The binder covers a mostly helical face of the flagellar protein FliJ from Gammaproteobacteria, where leucines, an isoleucine and a tryptophan lie among charged side chains. It is a 94-residue minibinder that meets this surface mainly through its first two helices.

Target sequence: MSPFITDIFAAQQACLDAMRSGDVERTHTAWQRYDERIRRMPLADLLPADLRRVLVGHRALEEAASAARDKLAEQRQTMTRQQDADRAYRSSQAGTVQR

Starting binder: MARRFRRFVDELNALIQEVPDASTPEAREDIAEGLYVFTREYMLLMFLPTGDDADEKLAFAFRRFRQRVRRRRFFRDRRFRRRRRRRRRRRRRR

Here is the predicted structure of the unmutated complex.
């Protein structure tokens, strides 16, 4: 297996680790690095088996991303409810204190 | 409900199945472009406020990818068919 393909698998693993951590910034950075590496694949010299392995690895990423996305959607909805409650409380508190 | 990502996994499986027949650099580039679409569109999905818009954007991007590949393959096949038609016309006249 070429060093370039090994680097792609390492980037895929970094994406998995970041998604499992729930760290959105780390996930974004890991996916940017992964995207950069796959775009530099030496397609003319790449063995078909190695291309297949990259696609299979990406399939595992997409399955993990689907699960992470559901979790992130839940977290965003919870954060929105908390922000709305904080604004309503502040508005009610501000109106009471104002006079 | 949550089966929308199942469709994209099916499309990725189709790309995987094309690899054994991708004997030319052009065919491998078509497969790699599909991977680029999935990777780029996932980044958009992570930062969209709603999941429904994300799914539509991904479906649209993948549909455009398939149309680009079909156009390239049709263009290659059309040039081949034009050469065959010219050969047939010469044979008929002979």

All structures and outcomes here are computed predictions, not measurements. Each round mutates the running best and is compared with it, so a mutated residue is always the binder's.

Round 1 changes leucine 12 to threonine. In the first helix, the leucine rests against the target's Leu55, His58, Arg59 and Glu62. The result is a predicted gain, and Thr12 enters the running best. It stays against Arg59 and hydrogen bonds to Glu62, while the binder's Leu15 picks up the contact with Leu55. A small hydroxyl side chain probably suits this charged spot better than a purely greasy one.

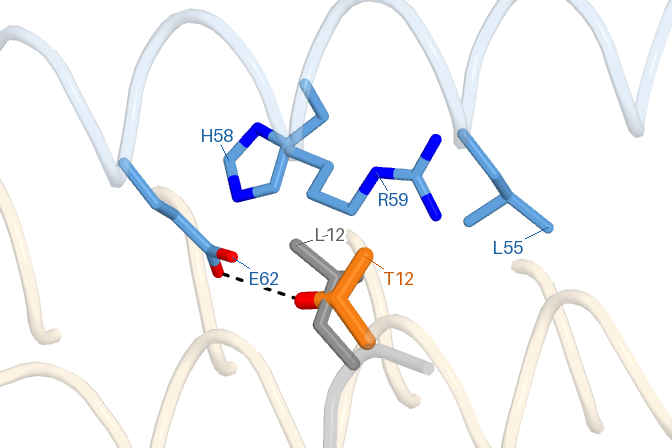
Leucine 12 (gray) to threonine (orange), with the target's Leu55, His58, Arg59 and Glu62 in blue. Only one of the repeated predictions is pictured each time, with dashes for its possible hydrogen bonds; the text goes by what most predictions agree on, which may be fewer bonds.

Round 2 combines valine 9 to alanine, phenylalanine 38 to tyrosine and arginine 40 to glutamine. On the target, Val9 touches Arg59, Phe38 grazes His58 and Glu62, and Arg40 forms a salt bridge with Asp35 while lying near Arg39. This variant is expected to be a weaker binder and is dropped. All three new residues make only faint contact. Losing the salt bridge or the valine's packing could be responsible.

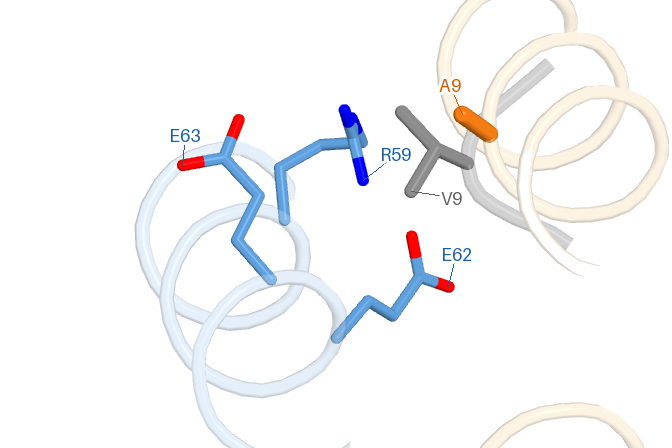
Valine 9 to alanine, beside the target's Arg59, Glu62 and Glu63.

Round 3 takes threonine 12 to asparagine, isoleucine 31 to methionine and methionine 43 to isoleucine. Thr12 holds the target's Arg59 and Glu62, Ile31 meets its Leu51, and Met43 lies along its Trp31, Gln32 and Asp35. A large predicted loss follows, so none is kept. The model finds no reliable placement for the binder, leaving no new contacts to interpret.

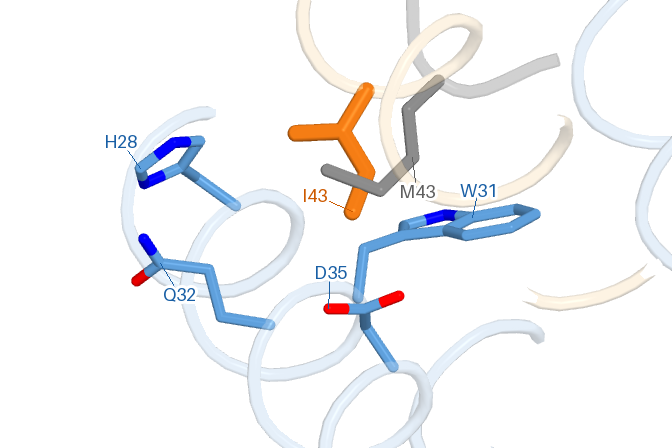
Methionine 43 to isoleucine, with the target's His28, Trp31, Gln32 and Asp35.

Round 4 pairs valine 19 to tyrosine with methionine 46 to phenylalanine. The valine nestles against the target's Pro48, Leu51 and Arg52, and the methionine against its Met19, Trp31 and Ala65. The pair is expected to make a much weaker binder and is discarded. No dependable complex emerges, perhaps because a rigid aromatic ring is too bulky at one or both sites.

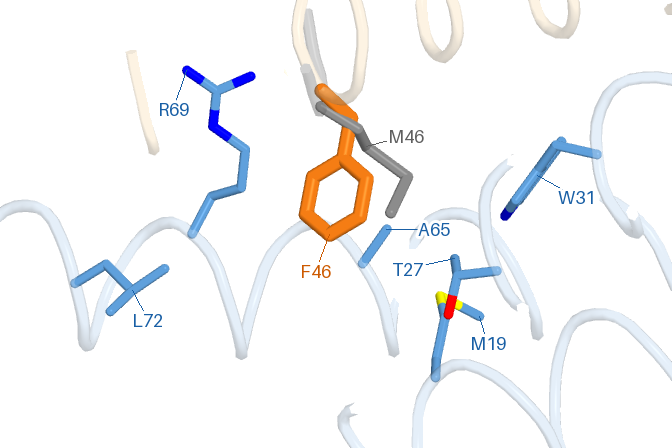
Methionine 46 to phenylalanine, near the target's Met19, Trp31, Ala65 and Leu72.

Round 5 tries leucine 15 to valine along with arginine 40 to glutamine. Leu15 covers the target's Leu55, and Arg40 pairs with its Asp35. The predicted loss is large, and the running best stands. The binder's position becomes uncertain. Since Gln40 still allowed a modelled complex in round 2, I suspect the valine, which is shorter and less comfortable in a helix, though it is never tested alone.

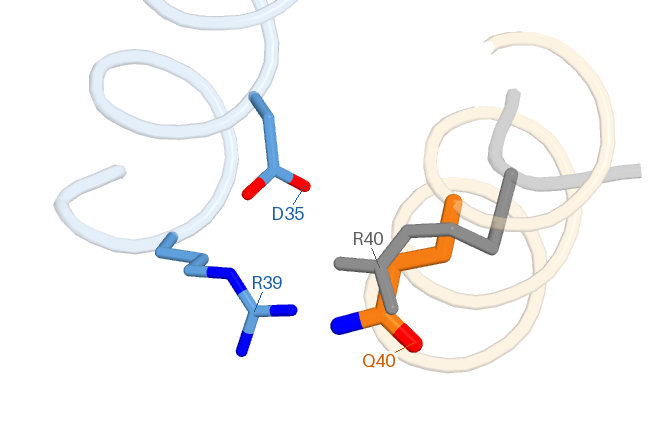
Arginine 40 to glutamine, next to the target's Asp35 and Arg39.

In round 6, arginine 28 goes to phenylalanine and methionine 43 to arginine. Arg28, in the second helix, hydrogen bonds to the backbone of the target's Leu46 and leans on its Leu51, while Met43 touches its Trp31, Gln32 and Asp35. This is a large predicted loss, and both are rejected. There is no trustworthy pose to inspect, but phenylalanine cannot supply the arginine's hydrogen bond, which may contribute.

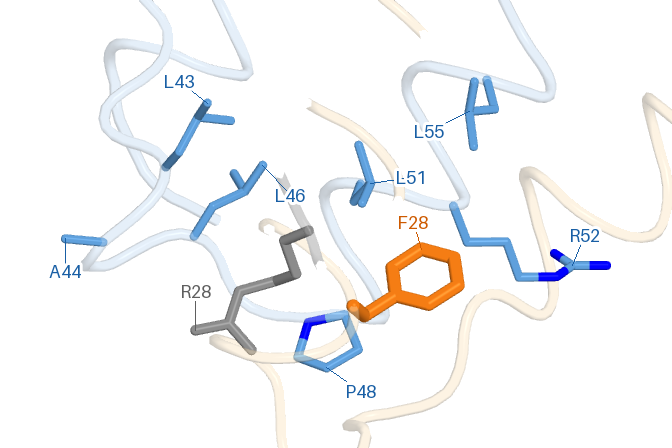
Arginine 28 to phenylalanine, overlaid on the earlier pose near the target's Leu43, Leu46 and Leu51.

Round 7 brings valine 9 to lysine and tyrosine 42 to asparagine. Val9 touches the target's Arg59. Tyr42 lies against its Trp31, Glu62 and Ala65 and hydrogen bonds to the Glu62 backbone. The variant is expected to be a stronger binder, and both mutations carry forward. Lys9 only brushes Glu62, while Asn42 keeps Trp31 and hydrogen bonds to the target's Arg69. The binder's Phe8, Leu45 and Met46 now reach the target's Glu62, Arg69 and Leu72, respectively, though Met46 leaves Met19. Removing the ring may let the helices settle differently, but the lysine could also help.

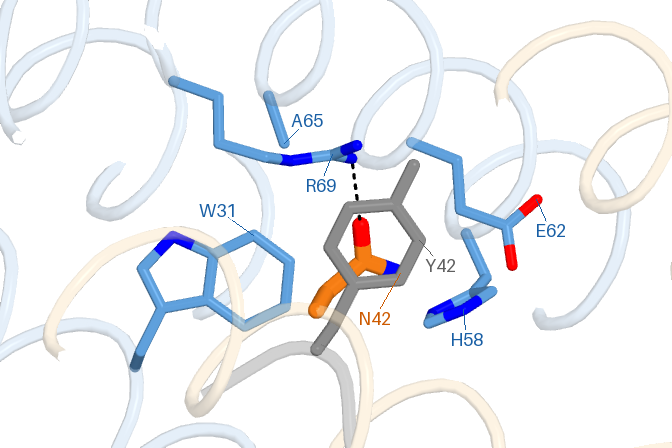
Tyrosine 42 to asparagine, among the target's Trp31, Glu62, Ala65 and Arg69.

Round 8 changes only leucine 35 to phenylalanine. This second-helix leucine fits between the target's Ile38, Leu55 and His58. The outcome is a large predicted loss, so leucine stays. The ring keeps those partners and adds the target's Met41 and Val54, but the binder's Thr39 loses Ile38, and its Phe8 and Leu45 lose their new contacts. The extra bulk probably displaces its neighbours: touching more residues need not mean fitting better.

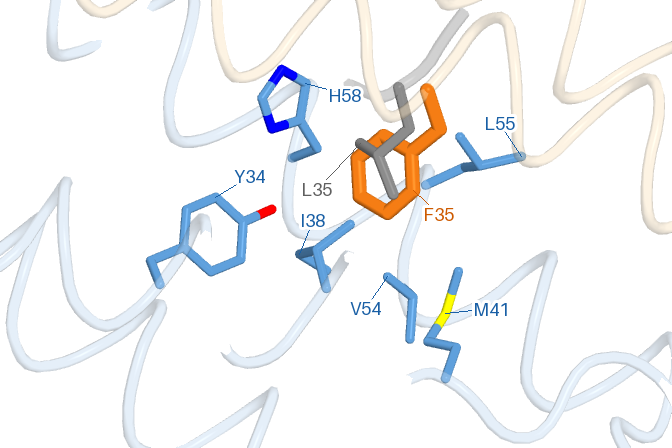
Leucine 35 to phenylalanine, with the target's Ile38, Met41, Val54, Leu55 and His58.

Round 9 swaps charges in, with phenylalanine 8 to glutamate and glutamate 29 to arginine. Phe8 rests on the target's Glu62 and Glu29 on its Leu43. A much weaker binder is expected, and neither is retained. Arg29 still meets Leu43, but Glu8 has no lasting partner. Although the binder's Lys9 gains a salt bridge to Glu62, its Thr12 loses both partners and its Phe5 leaves the target's Ser66. Repulsion between Glu8 and Glu62 might be shifting the first helix.

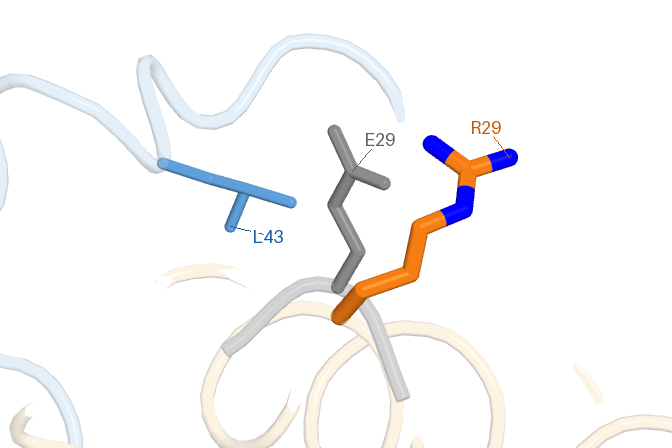
Glutamate 29 to arginine, beside the target's Leu43.

Round 10 takes arginine 28 to glutamine and tyrosine 36 to asparagine. Here Arg28 bonds to the backbone of the target's Leu43 and touches its Leu51. Tyr36 bonds to the target's Ile38 backbone and lies across Ile38 and Arg39. The pair gives a large predicted loss and is set aside. Gln28 keeps Leu51 and finds the target's Leu46 backbone, whereas Asn36 retains only Arg39. Losing the tyrosine's hold on Ile38 is a plausible cause, as is losing the arginine's charge.

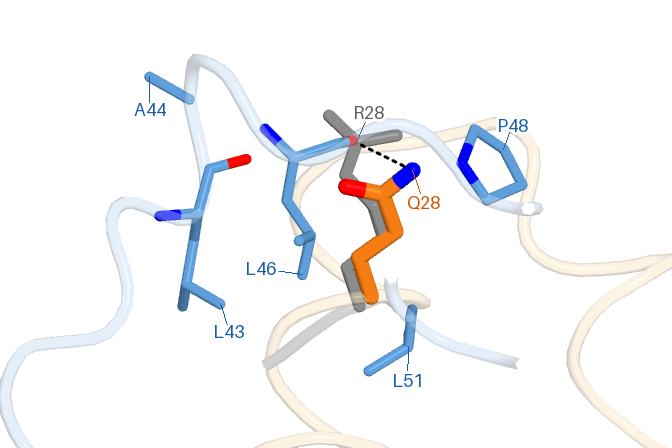
Arginine 28 to glutamine, near the target's Leu43, Ala44, Leu46 and Leu51.

Round 11 tests threonine 12 to arginine with methionine 46 to asparagine. Thr12 engages the target's Arg59 and Glu62, and Met46 its Trp31, Ala65 and Leu72. The design is expected to be a far weaker binder and goes no further. It cannot be placed with confidence. Arginine would sit near a like charge, and asparagine would put a polar group in a hydrophobic patch, so either could hurt.

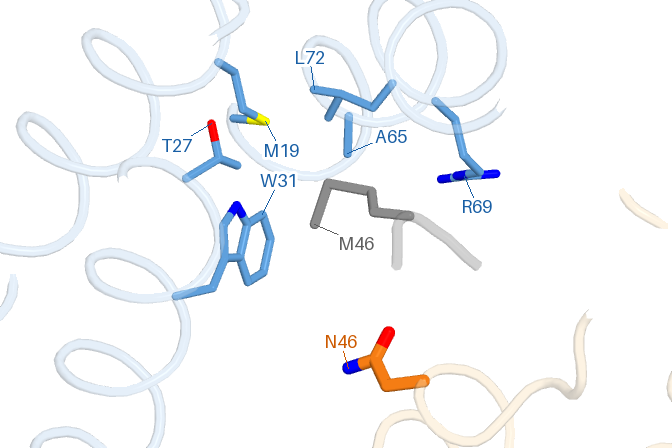
Methionine 46 to asparagine, overlaid on the earlier pose near the target's Trp31, Ala65 and Leu72.

Round 12 mutates leucine 15 to tryptophan and glutamate 29 to proline. These residues contact the target's Leu55 and Leu43, respectively. The predicted loss is large, leaving the running best unchanged. No convincing pose appears. Tryptophan may not fit, and proline, which lacks a backbone NH, could disturb the second helix.

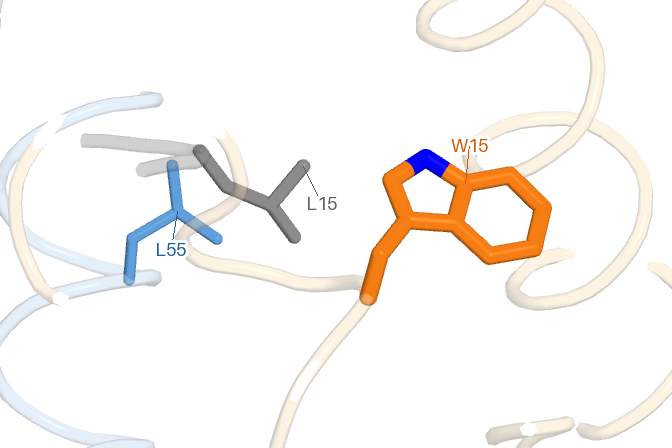
Leucine 15 to tryptophan, overlaid on the earlier pose by the target's Leu55.

Round 13 joins phenylalanine 8 to leucine with methionine 43 to glutamine. Phe8 touches the target's Glu62, and Met43 its Trp31 and Gln32. Together they yield a predicted gain and join the running best. Leu8 only skims Glu62, while Gln43 stays on Trp31 and hydrogen bonds to the target's Asp35. The binder's Lys9 also forms a salt bridge with the target's Glu63, though its Leu45 slips off Arg69. Glutamine plausibly offers methionine's reach with a polar tip, but the two mutations cannot be credited separately.

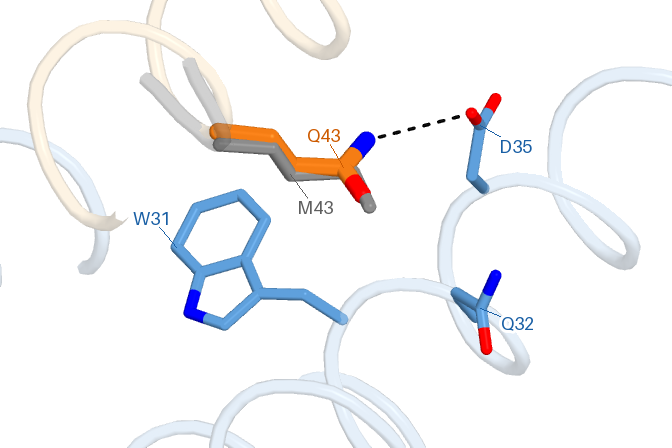
Methionine 43 to glutamine, with the target's Trp31, Gln32 and Asp35.

Round 14 makes three mutations: asparagine 13 to aspartate, valine 19 to alanine and proline 25 to arginine. Asn13 hydrogen bonds to the target's Arg59, Val19 meets its Pro48, Leu51 and Arg52, and Pro25 has no consistent partner. The result is expected to be a stronger binder, and all three are adopted. Asp13 makes a salt bridge with Arg59, Ala19 keeps only Arg52, and Arg25 reaches the target's Ala44. The binder's Pro20 also meets Arg52, and its Lys9 hydrogen bonds to the target's Ser66. The new charge pair is an attractive explanation, though it is not isolated.

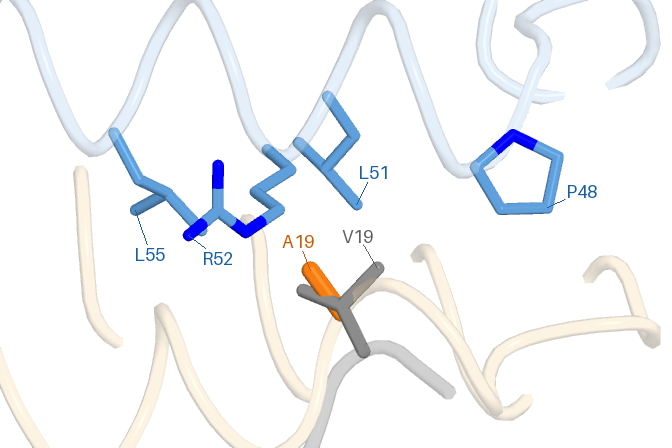
Valine 19 to alanine, near the target's Pro48, Leu51, Arg52 and Leu55.

Round 15 changes arginine 7 to isoleucine, at a first-helix position without any regular target contact. It brings a large predicted loss, so the arginine remains. The model no longer settles on a pose, and the contacts do not explain why. An effect on the binder's own fold is possible.

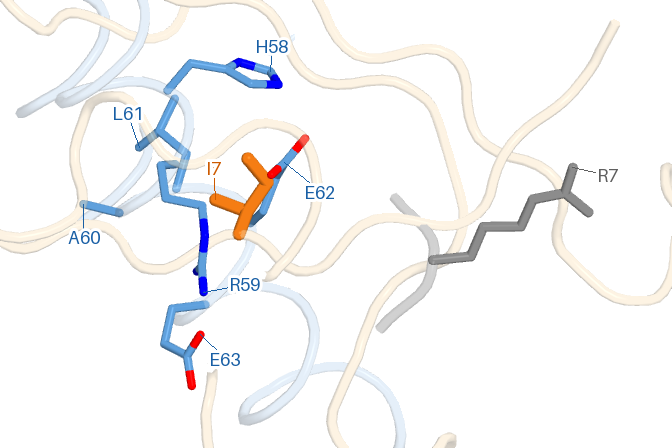
Arginine 7 to isoleucine, overlaid on the earlier pose with the target's His58 through Glu63.

Round 16 combines threonine 12 to arginine, threonine 39 to asparagine and leucine 48 to tryptophan. Thr12 contacts the target's Arg59 and Glu62, and Thr39 its Trp31, Tyr34, Asp35 and Ile38. The backbone of Leu48, in a loop, bonds to the target's Arg69 and Arg76. This is expected to be a much weaker binder and is not kept. Asn39 gains hydrogen bonds to Trp31 and Asp35, but Arg12 lacks the bond to Glu62, Trp48 loses the target, and the binder's Phe5 comes away too. Those losses seem to outweigh the new bonds.

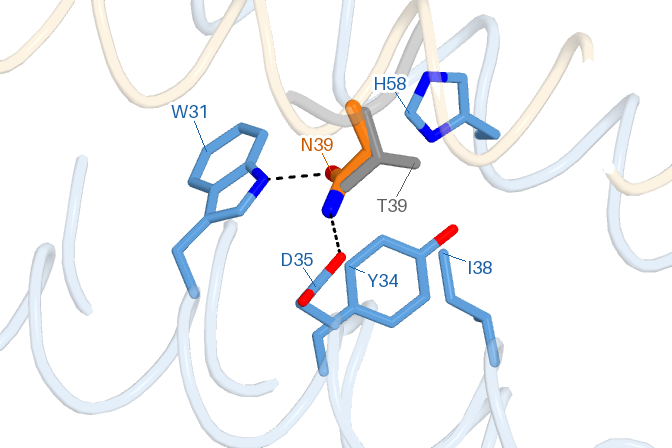
Threonine 39 to asparagine, among the target's Trp31, Tyr34, Asp35, Ile38 and His58.

Round 17 turns methionine 1 to asparagine, at the binder's tip, which has no stable contact. Predicted binding is essentially unchanged, and the running best is retained. Asn1 merely grazes the target's Arg69, so the position is probably too peripheral to matter.

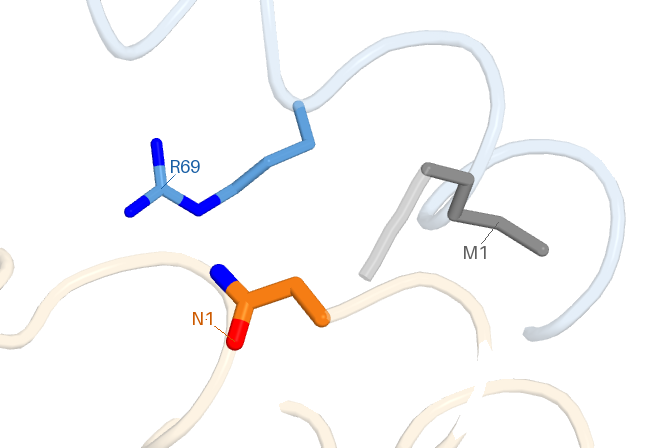
Methionine 1 to asparagine near the target's Arg69, with the old binder overlaid on the new pose.

The best design overall comes from round 14 and carries Leu8, Lys9, Thr12, Asp13, Ala19, Arg25, Asn42 and Gln43. It is expected to be a much stronger binder than the start, with a confidently modelled interface.

Final binder: MARRFRRLKDETDALIQEAPDASTREAREDIAEGLYVFTRENQLLMFLPTGDDADEKLAFAFRRFRQRVRRRRFFRDRRFRRRRRRRRRRRRRR

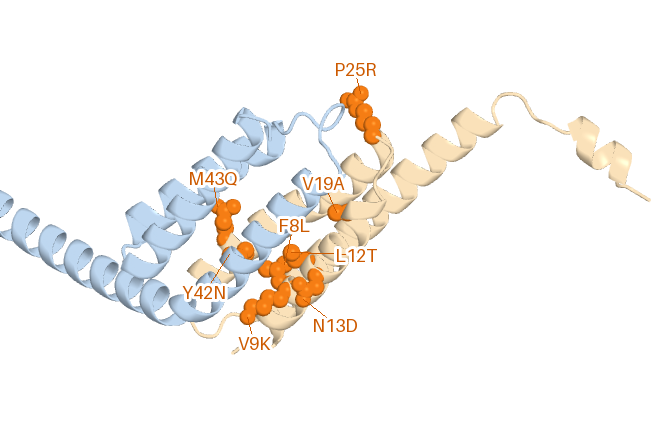
The final complex, with the target pale blue, the binder pale orange and the changed side chains as orange spheres.

For this target, the predictions favor a moderately sized hydrophobic centre: the binder's Leu15, Ile16, Ile31 and Leu35 around the target's Leu55, plus its Met46 against the target's Trp31, Ala65 and Leu72. Beside that centre, they favor polar partners for the target's charges, with Thr12 at Glu62, Asp13 at Arg59 and Lys9 at Glu63. Asparagine and glutamine suit binder positions 42 and 43 beside Trp31, although their side-chain hydrogen bonds do not persist in every model. The binder's Arg28, Tyr36 and Leu48 appear to secure the edges through hydrogen bonds involving backbone atoms, while its Phe5 and Thr39 add packing.

The predictions argue against phenylalanine at binder position 35 and isoleucine at 7, each tested alone. With less certainty, since they come in combinations, they also disfavor aromatic bulk at 15, 19 and 46, arginine at 12, glutamate at 8 and proline at 29.